Fitting a nanobody to a Treponema DUF3887 protein

How can a binder cover greasy side chains while also satisfying the charged and polar groups among them? This site on a DUF3887 domain-containing protein from Treponema poses that problem, with valine, isoleucine and phenylalanine mixed among lysines, acids and amides across helix, strand and loop.

Target sequence: MKPLKIFFLFVSFVLLWSCKPKETSETFHIPFLKEKAEEIIFMINDKDWEGIRNLSTEEFKKNLDEEFINVNTKIFFEPAGKYLYTKEAYFLETKDKNSGEVIGVVIVKVGYENKTLCYTFNFAKDTKLIGFFLK

Starting nanobody: EVQLVESGGGLVQAGGSLRLSCAASGFTDSIIMMDWYRQAPGKQRVVVASIADDGRTAYSNSVKGRFTISRDNAKNTVYLQMNSLKPEDTAVYYCAATTVVGEYGLPRRYWGQGTQVTVSS

Here is the predicted structure of the unmutated complex.
Amino acid sequence: MKPLKIFFLFVSFVLLWSCKPKETSETFHIPFLKEKAEEIIFMINDKDWEGIRNLSTEEFKKNLDEEFINVNTKIFFEPAGKYLYTKEAYFLETKDKNSGEVIGVVIVKVGYENKTLCYTFNFAKDTKLIGFFLK
Amino acid sequence: EVQLVESGGGLVQAGGSLRLSCAASGFTDSIIMMDWYRQAPGKQRVVVASIADDGRTAYSNSVKGRFTISRDNAKNTVYLQMNSLKPEDTAVYYCAATTVVGEYGLPRRYWGQGTQVTVSS
Repeated sequence: MKPLKIFFLFVSFVLLWSCKPKETSETFHIPFLKEKAEEIIFMINDKDWEGIRNLSTEEFKKNLDEEFINVNTKIFFEPAGKYLYTKEAYFLETKDKNSGEVIGVVIVKVGYENKTLCYTFNFAKDTKLIGFFLK
Repeated sequence: EVQLVESGGGLVQAGGSLRLSCAASGFTDSIIMMDWYRQAPGKQRVVVASIADDGRTAYSNSVKGRFTISRDNAKNTVYLQMNSLKPEDTAVYYCAATTVVGEYGLPRRYWGQGTQVTVSS
């Protein structure tokens, strides 16, 4: 009887884990911040800068002056066209390296006629807006 | 050490041109926006042009059509081409840069020391 030799090719499949940011926080109520971010987007679309100031820290209110708004409107809003829909929102938590304060970050993708804009909103522990930018 | 260094200022006759440069060095965080500001004697510092990291630009009404902001990402340098200069463009011109830590951190703004532009009539 001839011995049968069987070669087993052991193919190890490496499962790629999709690492998504965990949306948990001991400091922030995440659904509330996401809702607040969407309200700010509607204020931006309506040019309700006073509404945004009322949601902001005293420090950030000073940065929402007319010249800053005019420049940012030309960069970010004029080419985008009319608002269509809010696509998705993400939350993450970070610390300010300078102060050590905990910051709630909400990232929102918004569809406009001519492009999608990505908003990043930074919230203080008391849920006041401390800054935002978009691309 | 973070540095913004402006150059290219000088004296020019009305109708002339100048090109300002702002070299950024020592930045470890992403620069998401660079701007040119100007401050005329006895006036507040005001923005004149901005450029985002994706190349989008905006201008104040007083310079639109005459000034062009551009960026060389390889050199981390922003430029301001100033054409059809007027005496009212006389000011100290400042470069500013806005950074974030990663994609999501708080914006931080940095300023250069300024370069003088003088436009004679």

All structures and binding outcomes here are computed predictions, and no experiment supports them. Each variant is made from the best design so far, the incumbent, and compared with it. Replacements are always in the binder, and numbering is sequential along each chain.

1. If Arg56→Asn and Pro107→Leu are made together, does predicted binding suffer? No, it improves, and this variant becomes the incumbent. The starting design has no reliable placement on the target. Now Leu107 in CDR3 lies against the target's Asn122, Phe132 and Phe133, with a backbone hydrogen bond to Asn122, while Asn56 in CDR2 grazes target Ile75. Neither replacement can be credited alone.

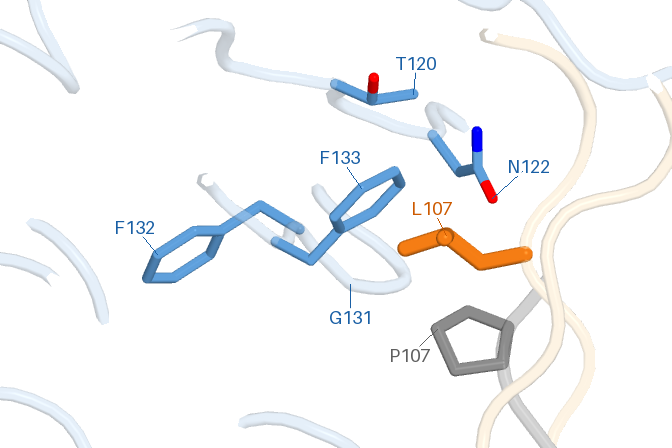
Pro107→Leu near target Asn122, Phe132 and Phe133, with the old side chain gray, the new one orange and target residues blue. Only one of the repeated predictions is pictured each time, with dashes for its possible hydrogen bonds; the text follows the consensus of the predictions, so the two can differ.

2. How does predicted affinity change with Ile32→Met and Leu107→Trp? It falls sharply. Ile32 in CDR1 and Leu107 both rest on target Phe133 in the incumbent, but the variant cannot be placed with confidence. A longer chain and a bulky ring may crowd that shared patch.

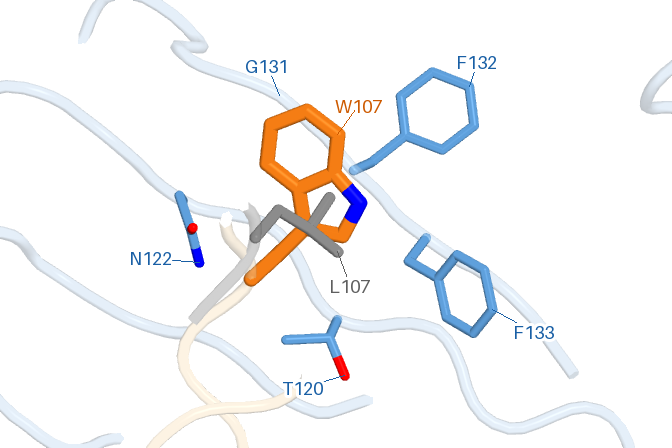
Leu107→Trp beside target Asn122, Phe132 and Phe133.

3. What does Ala58→Val do to the modelled interaction? It loosens it. Ala58 in CDR2 sits against the target's helical Val71 and Ile75, and with valine no dependable arrangement emerges. A branched side chain probably fits this spot less easily than a methyl group.

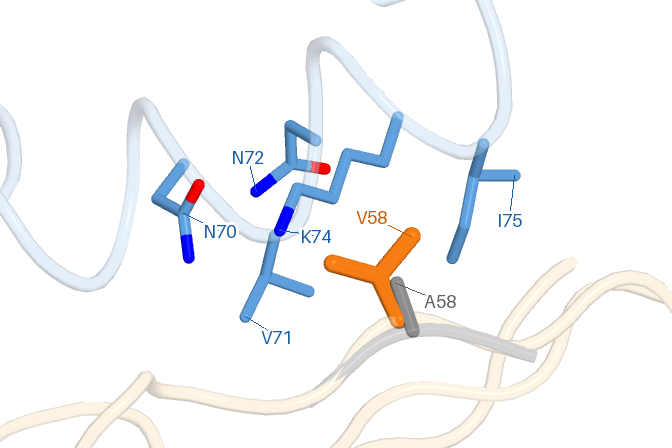
Ala58→Val overlaid on the incumbent's placement, near target Val71 and Ile75.

4. What do Ala58→Val, Tyr104→Arg and Gly105→Tyr do to binding? They are predicted to weaken it, leaving the docking uncertain. In the incumbent, Tyr104 leans on target Ile107, and Gly105 skims target Val105, Thr120 and Asn122. Charge and bulk may suit these strands poorly, although Val58 is already unfavorable alone.

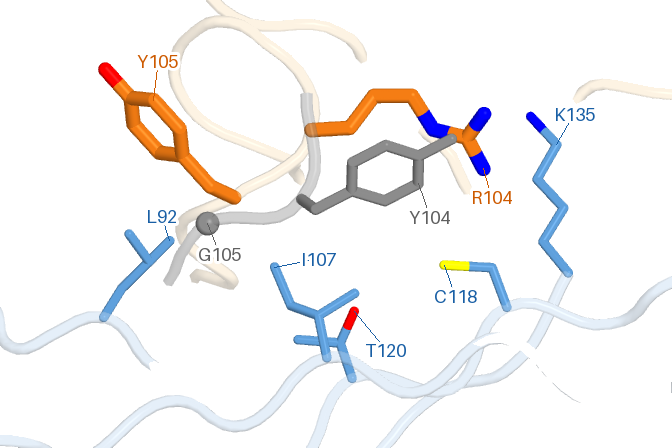
Gly105→Tyr and Tyr104→Arg overlaid on the incumbent's placement, near target Leu92, Ile107 and Thr120.

5. Should Ala52→Thr with Asn56→Ala and Val101→Ala be considered a gain-of-binding variant? Yes, it gains predicted binding and becomes the incumbent. Position 52 trades contact with target Phe76 for Ile75, a plausible partner for threonine's methyl group. Position 56 still grazes that isoleucine, and 101 has no lasting contact before or after. Elsewhere, binder Asn61 gains a hydrogen bond to target Lys74, Gly105 gains a backbone hydrogen bond to target Asn122, and Arg108 reaches target Asn98, while contacts with target Glu67 and Phe68 are lost. The credit belongs to the set.

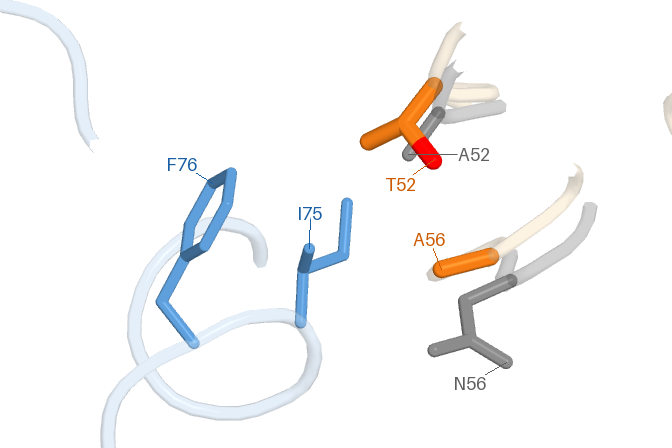
Ala52→Thr and Asn56→Ala beside target Ile75 and Phe76.

6. Is binding expected to suffer with Ile32→Phe? Yes, it is. The ring keeps isoleucine's contact with target Phe133 and adds Phe76, Leu134 and Lys135, while binder Arg108 leaves target Asn98. These contacts do not readily explain the decline.

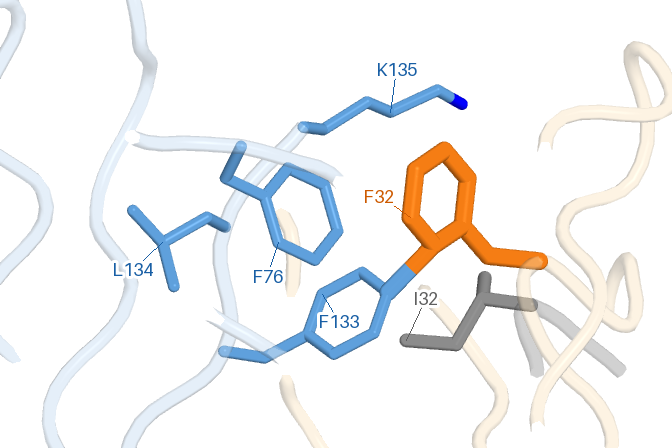
Ile32→Phe among target Phe76, Phe133, Leu134 and Lys135.

7. What change in predicted affinity follows Ala58→Val, Ala101→Gly and Arg108→Pro? It drops steeply, and no trustworthy placement remains. Proline removes the charge that pairs Arg108 with target Asp96, which may compound the cost of Val58. Ala101 has no steady contact to lose, though glycine could make its loop floppier.

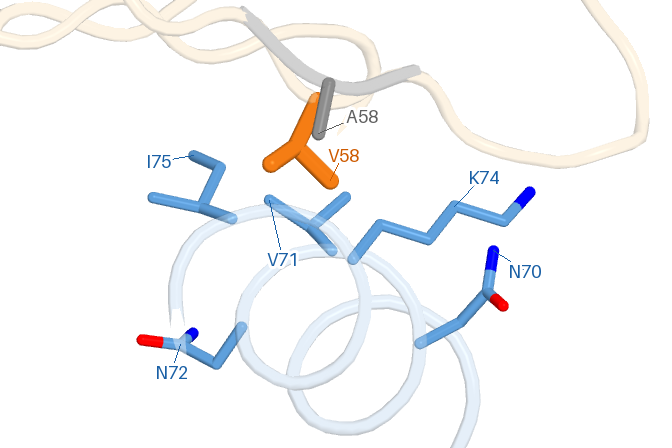
Ala58→Val superimposed on the incumbent's placement, near target Val71, Lys74 and Ile75.

8. What does Gly105→Trp do to the computed interaction? It loosens it. Tryptophan reaches target Ile107, and binder Tyr59 gains a backbone hydrogen bond to target Asn70, but the one between position 105 and target Asn122 disappears. Glycine may permit a close approach that a side chain prevents.

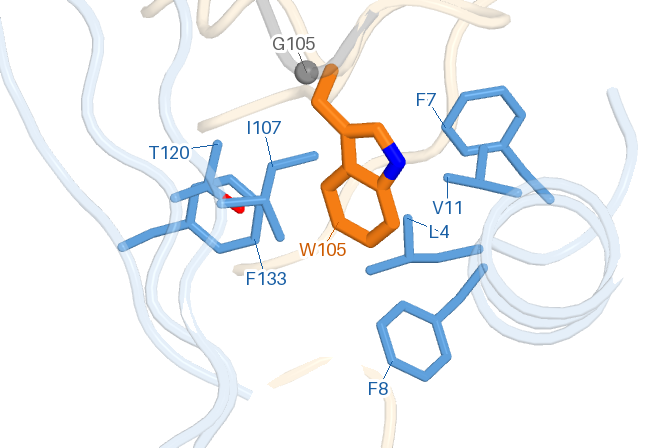
Gly105→Trp near target Ile107, Thr120 and Phe133.

9. What does Asp53→Arg do to predicted binding? It weakens it greatly. Asp53 in CDR2 forms a salt bridge with target Lys135, whereas the arginine variant has no convincing placement. A long, positive side chain facing that lysine probably brings repulsion or crowding.

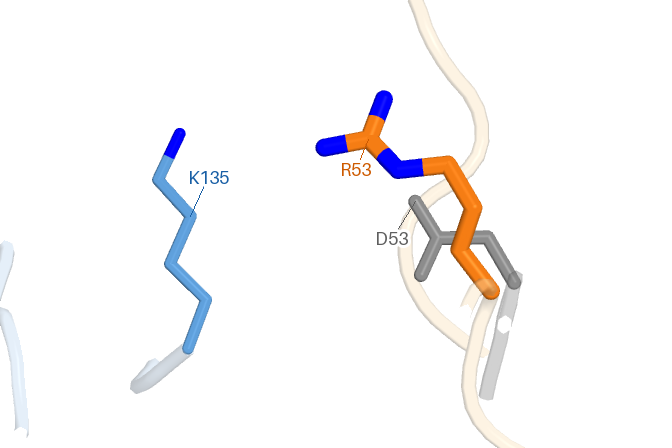
Asp53→Arg beside target Lys135.

10. Does Ala58→Ile count as a gain-of-binding variant? No, it shows a large predicted loss. Alanine's fit against target Val71 and Ile75 gives way to uncertain docking. Isoleucine is branched like valine and larger still, which supports the idea that space is tight here.

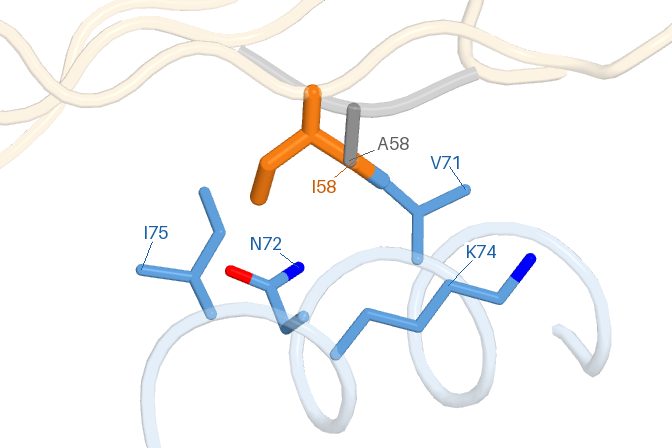
Ala58→Ile beside target Val71, Lys74 and Ile75.

11. If Thr52→Tyr is made, does modelled binding suffer? Yes, it does. Tyrosine keeps contact with target Ile75, adds Phe76 and Phe133, and hydrogen-bonds to target Asn72. However, binder Val46 leaves target Glu67, so accommodating the ring may disturb the fit elsewhere.

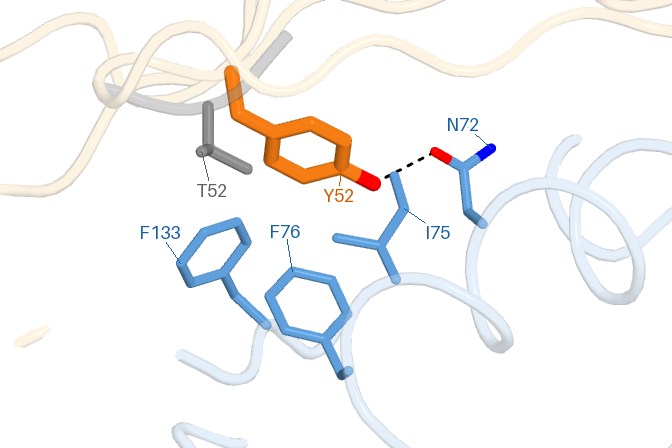
Thr52→Tyr among target Asn72, Ile75, Phe76 and Phe133.

12. How does predicted affinity respond to Met33→Ile, Thr52→Phe and Tyr104→Trp? It falls a long way. In the incumbent, Met33 brushes target Ile75, Thr52 rests on it, and Tyr104 meets target Thr94. The variant finds no assured seat, perhaps because of the larger rings, but the individual effects cannot be separated.

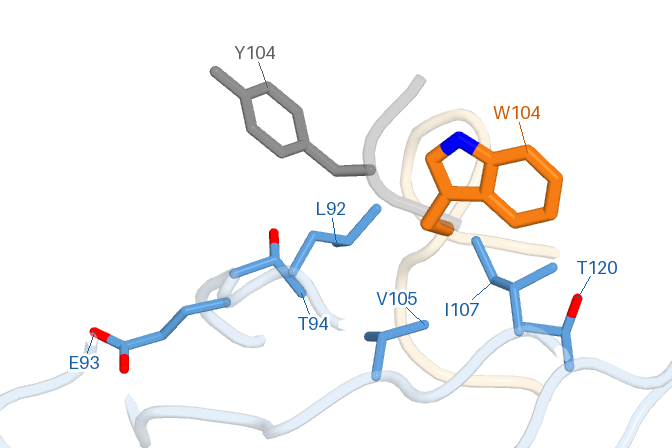
Tyr104→Trp near target Leu92, Thr94 and Ile107.

13. What does Gly105→Leu do to the predicted interaction? It loosens it. Like tryptophan, leucine touches target Ile107 and gives up the backbone hydrogen bond to target Asn122. The repeated trade suggests that added hydrophobic contact does not repay the loss of glycine.

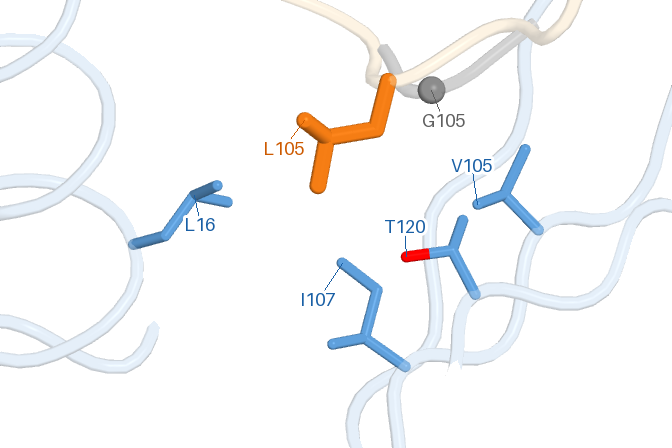
Gly105→Leu near target Val105, Ile107 and Thr120.

14. What is Leu106→Thr expected to do to binding? It weakens it. Leucine spans target Thr94, Asp96 and Ile103, while the shorter, more polar threonine only skims target Leu92. The binder shifts, losing hydrogen bonds to target Lys74 and Asn122, so leucine may help anchor the loop.

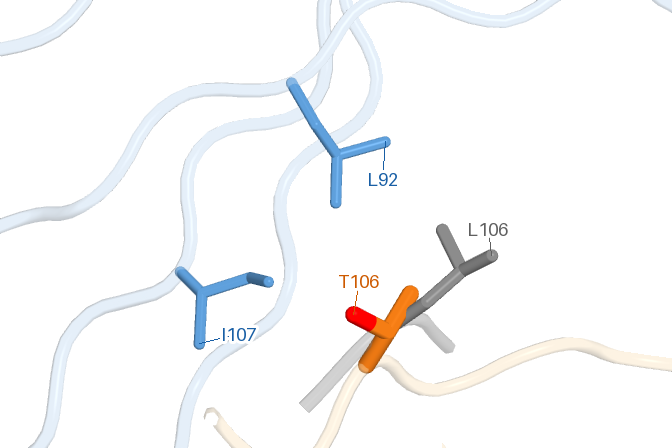
Leu106→Thr near target Leu92 and Ile107, with the old binder overlaid on the new placement.

15. Should Ala56→Ile be considered a gain-of-binding variant? No, it loses predicted binding. Isoleucine makes fuller contact with target Ile75, and binder Val47 reaches target Phe68, but Leu106 leaves target Thr94. The contacts offer no clear reason for the net loss.

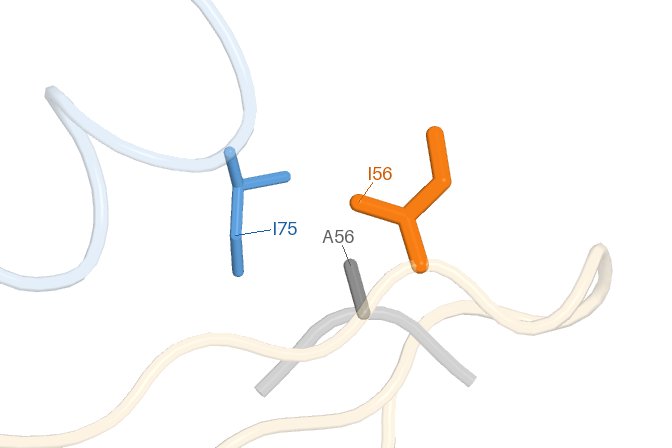
Ala56→Ile beside target Ile75.

16. If Leu107→Pro and Arg108→Ser are made, does predicted binding suffer? No, it holds about steady, and the incumbent stays. Proline keeps target Phe133 and exchanges Asn122 and Phe132 for Thr120, while serine loses arginine's hold on target Asp96 and Asn98. The binder shifts, breaking Asp53's salt bridge but gaining contacts, such as Tyr104 with target Tyr90, that may offset the losses.

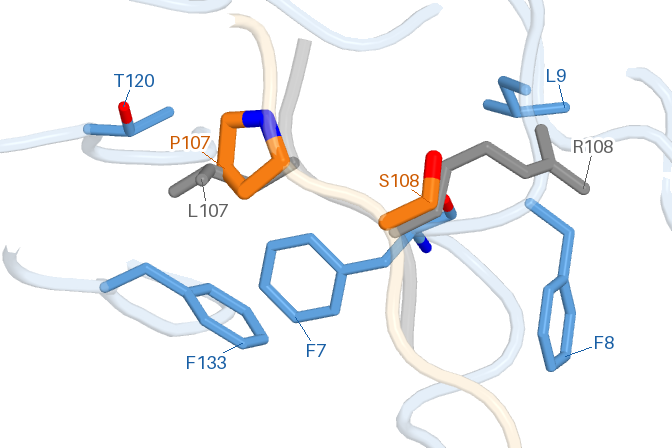
Leu107→Pro and Arg108→Ser near target Thr120 and Phe133, with the old binder overlaid on the new placement.

17. What do Ala58→Val, Tyr59→Gln and Gly105→Val do to the modelled interaction? They loosen it. In a shifted arrangement, Val58 does fit against target Val71, Lys74 and Ile75, but Gln59 loses tyrosine's light touch on that helix. Binder Val105 meets target Thr94, and positions 105 and 107 lose their backbone hydrogen bonds to target Asn122. Making room for the valines may unseat CDR3.

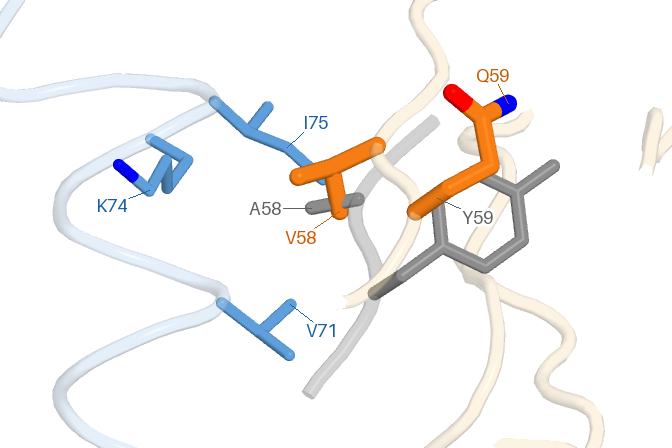
Ala58→Val and Tyr59→Gln beside target Val71, Lys74 and Ile75.

18. What does Leu107→Pro alone do to predicted binding? It strengthens it greatly, and this variant becomes the incumbent. Of leucine's target contacts, proline keeps only Phe133, but the binder shifts. Its Asp29 forms a salt bridge with target Lys97, Met33 meets target Val71, and Val47 gains a backbone hydrogen bond to target Glu67. Binder Lys64 escapes the like charge of target Lys74, while Asp53 gives up its salt bridge and Ala58 leaves target Val71. Proline's rigidity may favor this new seating. Variant 16 differs only in having serine at 108, so Arg108 matters in this setting.

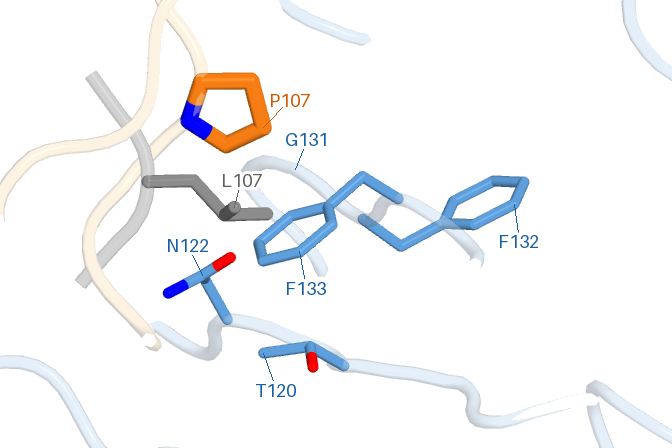
Leu107→Pro near target Asn122, Phe132 and Phe133.

Variant 18 is the best overall, with a confidently modelled interface and far better predicted binding than the start. It carries Ala52→Thr, Arg56→Ala and Val101→Ala. Position 107 is back to its starting proline, whose value evidently depends on the rest of the binder.

Final nanobody: EVQLVESGGGLVQAGGSLRLSCAASGFTDSIIMMDWYRQAPGKQRVVVASITDDGATAYSNSVKGRFTISRDNAKNTVYLQMNSLKPEDTAVYYCAATTVAGEYGLPRRYWGQGTQVTVSS

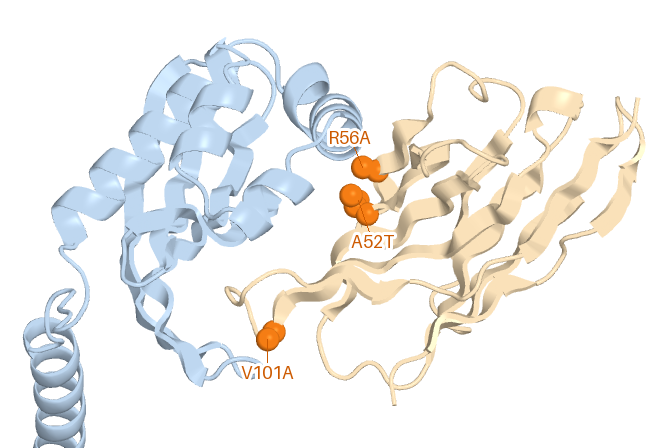
The final complex, with the target pale blue, the binder pale orange and side chains that differ from the start as orange spheres.

The predictions favor a binder that covers both helix and strands with closely fitted nonpolar groups. On the helix, binder Met33, Thr52 and Ala58 gather around target Ile75, supported by hydrogen bonds from Val47 to target Glu67 and from Tyr59 and Asn61 to target Lys74. On the strands, binder Ile32, Val100 and Pro107 surround target Phe133, while aromatic Tyr104 and aliphatic Leu106 cover the neighboring surface. An acid at binder position 29 and an arginine at 108 complement target Lys97 and Asp96.

They also favor restraint in the binder: alanine at 56 and 58, glycine at 105 and a modest side chain at 52. They disfavor branching at 58, aromatic rings at 32 or 52, arginine at 53 and a short polar residue at 106. At this site, a side chain that touches more of the target often gives weaker predicted binding.